# Varying a nanobody against Hypoxic response protein 1

An arginine on a helix, one turn from a glutamate and beside a β-strand, marked the site studied on archaeal Hypoxic response protein 1. Arginine can offer a partner a positive charge, hydrogen bonds and a long stem to rest against.

Target sequence: MTMTTLRQLVKRSVISIDTDLTVHDVIKRMAEEDIGFLVVAEKGQVVGVLSERDVIKSLAEERNLDKKVGDLCRRDIIKLRDSNTVEEAGQVMGKHRIRHVVVVDEMDNLVGVVSARDILEELYSAEPSTD

Starting nanobody: EVQLLESGGGEVQPGGSLRLSCAASGFTVSERAMSWYRQAPGKQREWVSTISSSGSTYYAESVKGRFTISRDNAKNTLYLQMSSLRAEDTAVYYCATNEPGWIIVGNPDYMKYWGQGTLVTVKP

Modelled complex:
């Protein structure tokens, strides 16, 4: 049985934005470039995450394009280690009803982001080892 | 206008070292994330390294421990110190950046500004 780790998947693109950007600054680029998930940083440190769903929910509650990303982002970041398995990531995503997890190394440094799509592509394109 | 000009490429033996430079104009190198990408013959352009506006550094696994990204704000210049060079490091190296507040790691399609590139050849 092969236990694929998140380190093997994590070389996908990560797009980080500063907390000082506004909803206005990000929504056009999110739509035009098909960006569904952003890491939010303050002075180079990851402080949160922001999804398309988070933006939609914010605009549904308050039509404020000048709202700062730092005031909107989710700060309770769900992190996994790069040594965690694809299966563990899938379980975390199901439990918390999320489609992305932040991947860190042993020193809590950002390694990347893994999406539910990444997991499905890995599982769909690979078969478990058999003896 | 944002302009990026790479230099410092050349031929080197395996195990050797080179330092690449990227002179920036039209903006200050410290105000935004700066990146290096490379493109080997017949391959897609791939991310090498990024330095954020705050000075945090990021590296592709293939170069980690061998390459060091840095900048000199007084000279408005980005650097890539390359050591322990291997044949697979042969590529055209590009300096790239984006708008302030955006840090892009990985996919080159999201980068807005590119230099012309400098060739690094590691002899077989």
């Amino acid at each position: 049985m092969t236990m694929t780790t998140l380190r093997q998947l994590v070389k996908r693109s990560v797009i980080s934005i500063d907390t000082d950007l506004t909803v206005h600054d990000v929504i056009k680029r999110m739509a035009e470039e098909d960006i569904g998930f952003l890491v939010v940083a303050e002075k180079g440190q990851v402080v949160g995450v922001l999804s398309e769903r988070d933006v939609i929910k914010s605009l549904a509650e308050e039509r404020n394009l000048d709202k700062k990303v730092g005031d909107l982002c989710r700060r309770d970041i769900i992190k996994l280690r790069d040594s965690n398995t694809v299966e563990e990531a899938g379980q975390v995503m199901g439990k918390h009803r999320i489609r992305h997890v932040v991947v860190v190394d042993e020193m809590d440094n950002l390694v990347g982001v893994v999406s539910a799509r990444d997991i499905l592509e890995e599982l769909y394109s690979a078969e478990p080892s058999t003896d | 206008e944002v302009q990026l000009l790479e230099s410092g490429g050349g031929e080197v033996q395996p195990g050797g070292s080179l330092r690449l430079s990227c002179a920036a104009s039209g903006f200050t190198v410290s105000e935004r994330a700066m990146s290096w990408y490379r493109q080997a013959p017949g391959k897609q352009r791939e991310w090498v390294s990024t330095i954020s506006s705050s000075g945090s550094t990021y590296y592709a696994e293939s170069v980690k421990g061998r390459f060091t990204i840095s900048r000199d704000n007084a000279k408005n210049t980005l650097y890539l110190q390359m050591s322990s060079l291997r044949a697979e490091d042969t590529a055209v190296y590009y300096c790239a950046t984006n708008e302030p507040g955006w840090i892009i790691v990985g996919n080159p399609d999201y980068m807005k500004y590119w230099g012309q590139g400098t060739l690094v050849t590691v002899k077989p």

All structures and interface outcomes here were computed, not measured. Each round made a change to the parent, the best design up to that point. Residues are numbered sequentially along each chain, without an antibody scheme.

## Round 1: p.Tyr110Asp

Tyr110 lay in CDR3, the nanobody's third binding loop, with unknown partners because the starting design had no reliable placement on the target. Aspartate was expected to hurt. The variant could not be placed either, so contacts offered no explanation.

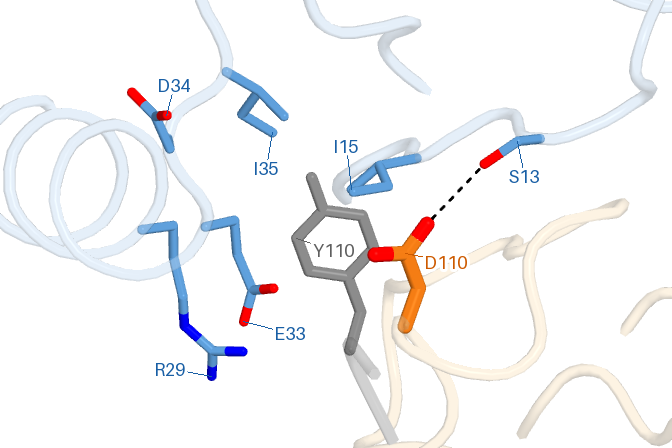
The p.Tyr110Asp change (old side chain gray, new orange), with target residues including Ile15, Arg29 and Glu33 in blue. Here and below, any dashes link polar atoms that lie close in one sampled model; the discussion ignores those that don't recur across predictions.

## Round 2: p.Ser54Gly

The binder's Ser54, in CDR2, likewise had no assignable contacts. With glycine, the modelled interaction got weaker. Placement remained uncertain, leaving added loop flexibility as only a possible cause.

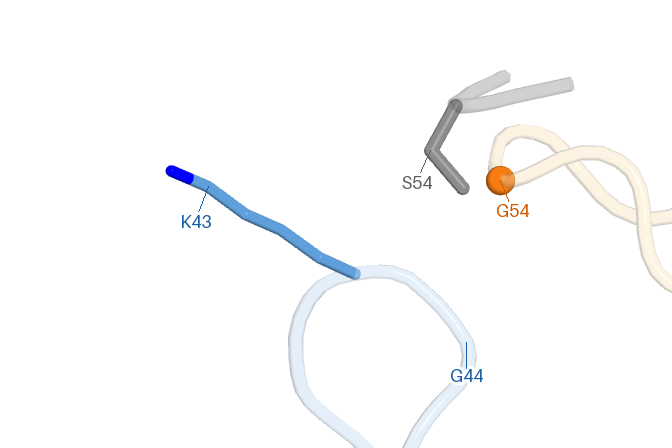
The p.Ser54Gly change, with target Lys43 and Gly44.

## Round 3: p.Tyr110Ser

The binder's Tyr110, its partners still unknown, became a small, polar serine. The calculation disfavored this change. No dependable binding geometry emerged to show why.

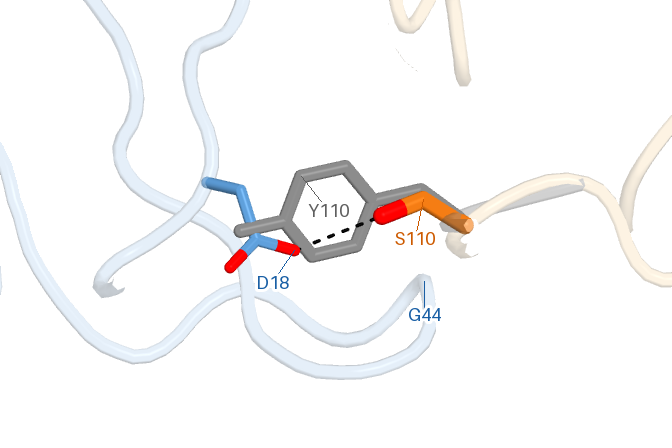
The p.Tyr110Ser change, with target Asp18 and Gly44 and the parent overlaid on the variant's pose.

## Round 4: p.Ser54Asp

Ser54, still without defined contacts, was replaced by negatively charged aspartate. The modelled interaction got stronger, and this variant became the parent.

The nanobody now had a credible position, with Asp54 resting against target Lys43 and hydrogen-bonding to the backbone of target Gly44. An acidic group plausibly suited this lysine-bearing loop, although no salt bridge was seen.

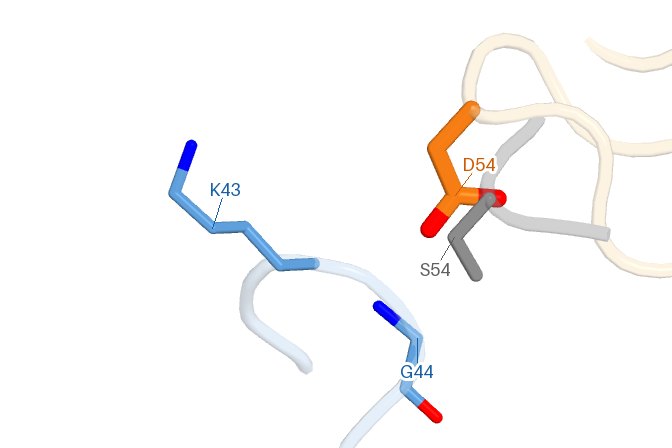
The p.Ser54Asp change, with target Lys43 and Gly44.

## Round 5: p.Ile104Leu

Ile104, in CDR3, lay against Ile15 on the target strand. Its isomer leucine was expected to hurt badly, and the binder lost its reliable placement. Isoleucine branches nearer the backbone and favors extended conformations, so shape probably mattered beyond hydrophobicity alone.

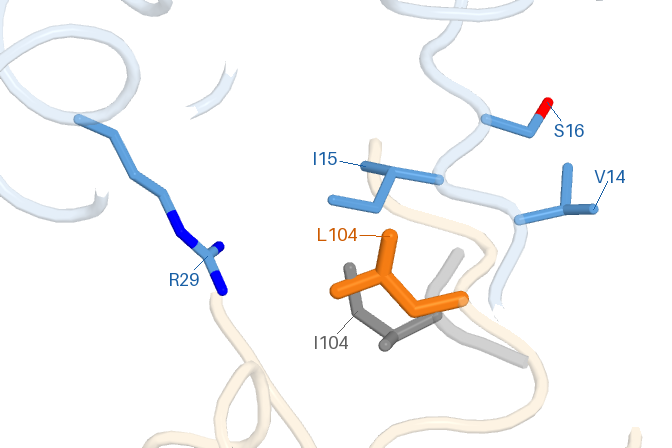
The p.Ile104Leu variant overlaid on the parent's pose, with target Val14, Ile15, Ser16 and Arg29.

## Round 6: p.Gly106Tyr

Gly106 of CDR3 only grazed target Arg12 and Ser13. Tyrosine was strongly disfavored by the calculation, and no trustworthy arrangement remained. The ring may have lacked room, or the loop may have needed backbone angles that glycine adopts most easily.

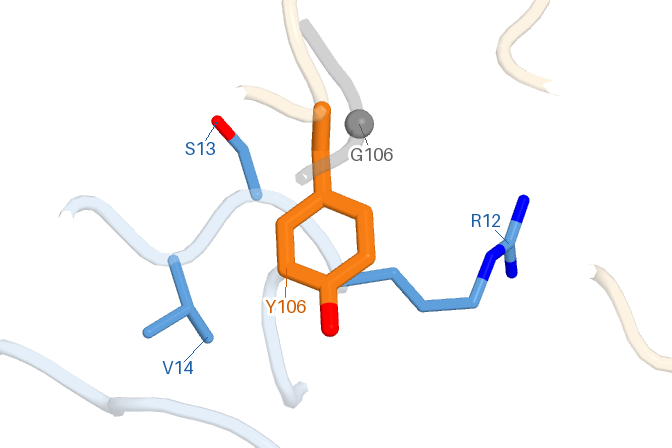
The p.Gly106Tyr variant overlaid on the parent's pose, with target Arg12, Ser13 and Val14.

## Round 7: p.Ile103Met

Ile103, in CDR3, met target Ser16 through hydrogen bonding between their backbones. With methionine, the modelled interaction got much stronger, and the change was carried forward.

Met103 preserved that pairing and also packed against Ser16. Its flexible, unbranched side chain probably settled onto the strand in a way isoleucine could not.

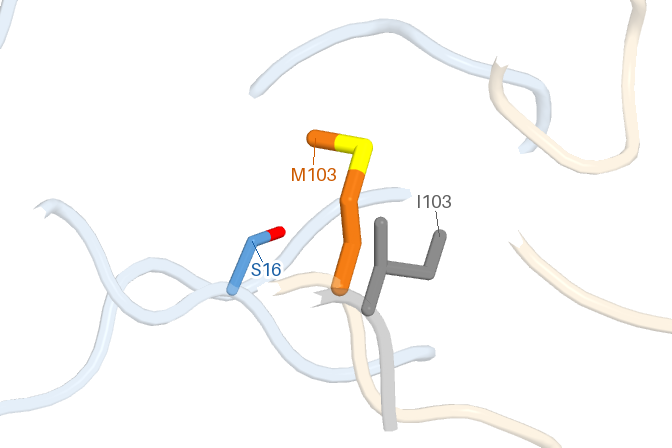
The p.Ile103Met change, with target Ser16.

## Round 8: p.Gly101Met

The backbone of CDR3's Gly101 was hydrogen-bonded to that of target Asp18. Methionine here was expected to hurt severely. The variant had no dependable placement, suggesting that a side chain crowded or distorted this end of the pairing.

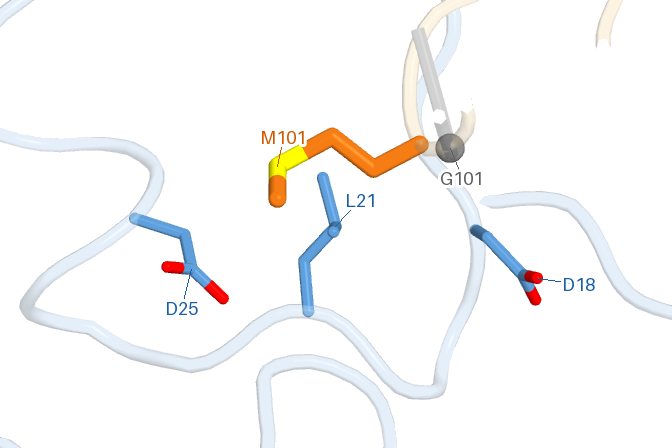
The p.Gly101Met variant overlaid on the parent's pose, with target Asp18, Leu21 and Asp25.

## Round 9: p.Tyr110Ile

In the current parent, Tyr110 nestled against target Ile15, Glu33 and Ile35, while its backbone hydrogen-bonded to the helix arginine, Arg29. Isoleucine left the modelled interaction about the same, and tyrosine was retained.

Ile110 lost contact with Ile35 but kept the rest. Another sizeable hydrophobic side chain could apparently do most of the ring's work.

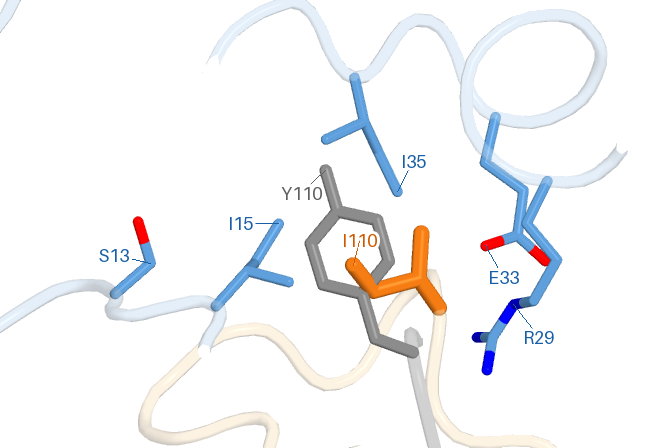
The p.Tyr110Ile change, with target Ile15, Arg29, Glu33 and Ile35.

## Round 10: p.Asp54Ser

The binder's Asp54, which now simply leaned on target Lys43, reverted to serine. The calculation had no clear preference, so aspartate stayed.

Ser54 only brushed target Lys43 and Gly44. Aspartate's earlier advantage seemed to depend on context, perhaps mattering less once Met103 helped hold CDR3 in place.

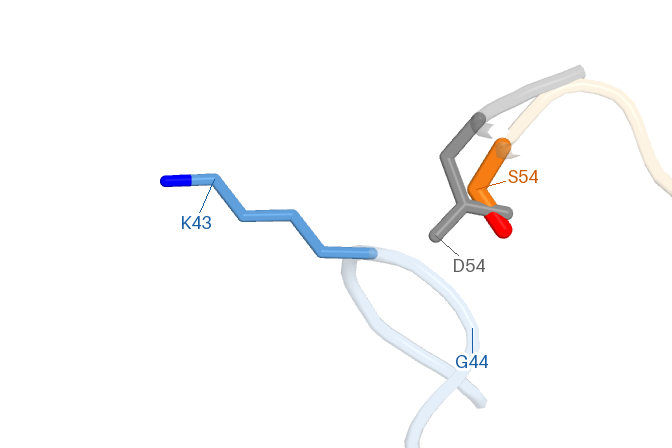
The p.Asp54Ser change, with target Lys43 and Gly44.

## Round 11: p.Asp54Arg

The same Asp54, against target Lys43, next became a long, positive arginine. The modelled interaction got much weaker.

Arg54 still touched Lys43, but the binder shifted on the target. Since neutral serine had been tolerated, added bulk or charge repulsion was a likelier cause than loss of the acid.

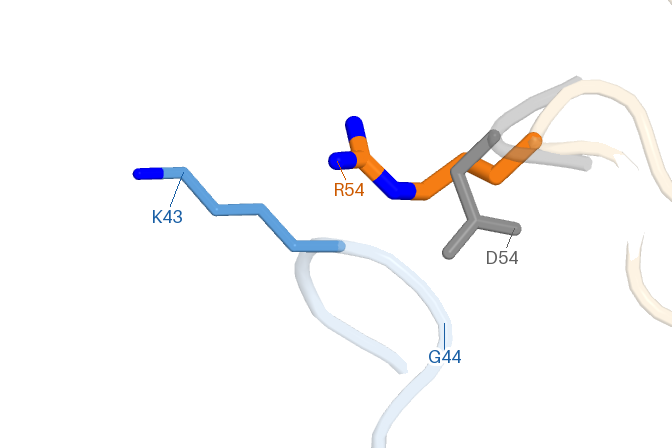
The p.Asp54Arg change, with target Lys43 and Gly44.

## Round 12: p.Tyr110Ser

Serine again replaced the binder's Tyr110, this time with the ring seated against target Ile15, Glu33 and Ile35. The calculation heavily disfavored it.

Ser110 kept the backbone bond to target Arg29 and hydrogen-bonded to Glu33, but the packing vanished. Elsewhere, target Arg12 gained contact with binder Trp47 and backbone pairing with binder Gly106. These additions apparently could not replace the nonpolar coverage supplied by tyrosine or isoleucine.

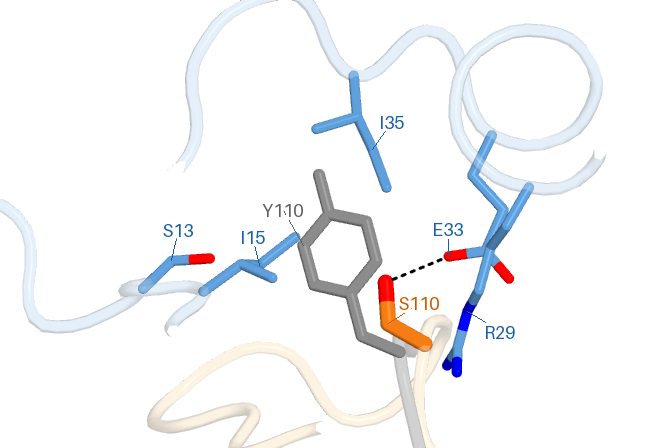
The p.Tyr110Ser change, with target Ile15, Arg29, Glu33 and Ile35.

## Round 13: p.Lys112Asp

Lys112, in CDR3, formed a salt bridge with target Glu33 while lying against the similarly charged target Arg29. Reversing its charge was expected to hurt greatly.

Asp112 bridged to Arg29 instead, and binder Tyr110 gained a hydrogen bond to Glu33's backbone. However, the Glu33 salt bridge and lysine's packing disappeared, as did the hydrogen bond from binder Asn98 to Arg29. That network probably outweighed the relief of an apparent repulsion.

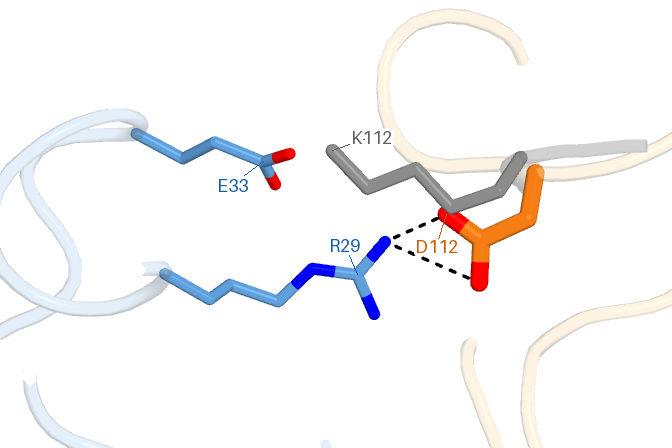
The p.Lys112Asp change, with target Arg29 and Glu33.

## Round 14: p.Val105Leu

Val105, in CDR3, was paired with target Val14 through main-chain hydrogen bonding. Leucine was favored by the calculation and entered the parent.

Leu105 kept the pairing and added packing against Val14, while the backbone of binder Asn107 gained a hydrogen bond to target Ser13. The extra carbon likely provided the reach to meet a hydrophobic neighbor.

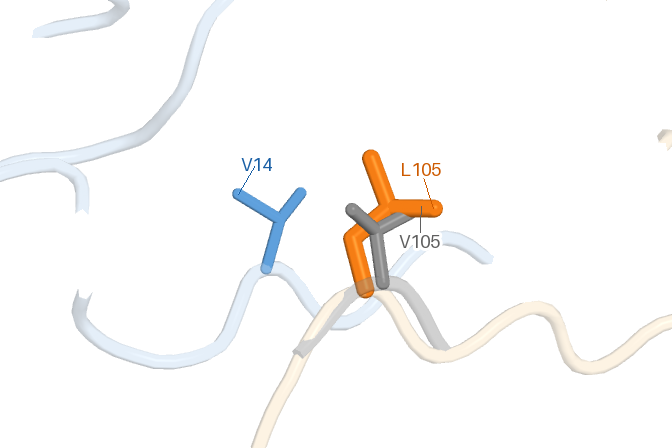
The p.Val105Leu change, with target Val14.

## Round 15: p.Tyr58Gln

Tyr58, in CDR2, made only glancing contact with the target's Gly44 and Leu110. With glutamine, the modelled interaction got weaker. Gln58 skimmed the target's Asn109 and Leu110, and such faint contacts did not explain the decline.

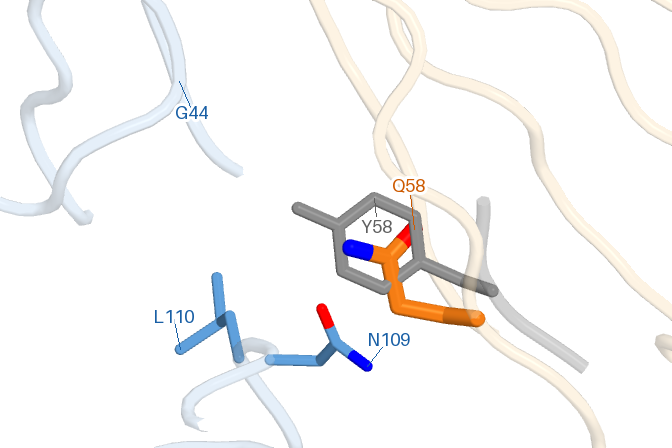
The p.Tyr58Gln change, with target Gly44, Asn109 and Leu110.

## Round 16: p.Met103Leu

The binder's Met103 both packed against target Ser16 and paired with its backbone. Leucine was expected to hurt, so methionine remained.

Leu103 made the same kinds of contact, leaving the cause unresolved. Still, methionine had outperformed both isoleucine and leucine, consistent with a preference for an unbranched chain.

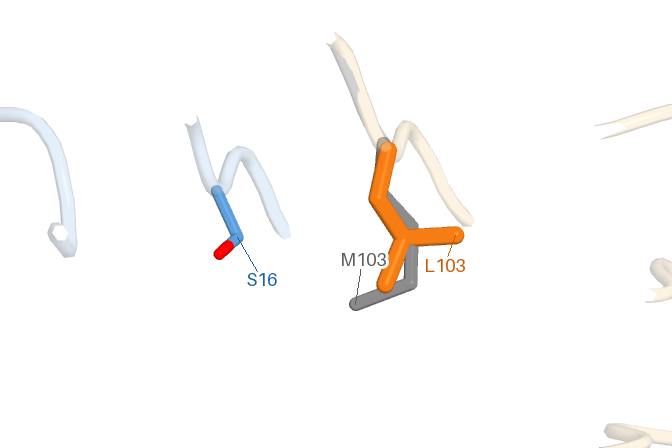
The p.Met103Leu change, with target Ser16.

## The final design and the target's preferences

The best design was the round 14 variant, carrying p.Ser54Asp/p.Ile103Met/p.Val105Leu. Its modelled interaction was far stronger than the starting nanobody's, and its interface was confidently predicted.

Final sequence: EVQLLESGGGEVQPGGSLRLSCAASGFTVSERAMSWYRQAPGKQREWVSTISSDGSTYYAESVKGRFTISRDNAKNTLYLQMSSLRAEDTAVYYCATNEPGWMILGNPDYMKYWGQGTLVTVKP

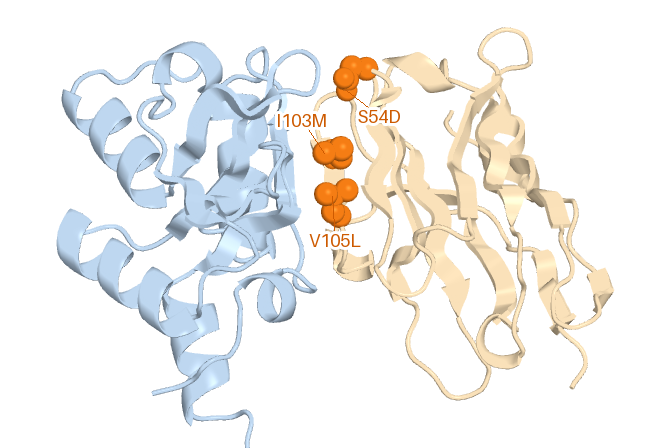
The final complex, with the target pale blue, the binder pale orange and side chains that differ from the start as orange spheres.

The predictions favored a CDR3 running alongside the target strand, with the backbones of binder residues 101, 103 and 105 bonded to target Asp18, Ser16 and Val14. Along this stretch, they preferred flexible methionine at 103, β-branched isoleucine at 104 and leucine's longer reach at 105. Binder Trp102, never varied, lay against target Ile15, Ile17, Leu21, Val26 and Arg29.

At the helix, they favored a large hydrophobic side chain at binder position 110 and lysine at 112 facing target Glu33, with binder Asn98 bonded to target Arg29. In CDR2, tyrosine was preferred at 58 and aspartate suited 54, although serine did about as well once Met103 was present.

The changes to avoid, by these predictions, were bulky replacements for binder Gly101 or Gly106, leucine at 103 or 104, small polar residues at 110, aspartate at 112, glutamine at 58, and arginine or glycine at 54.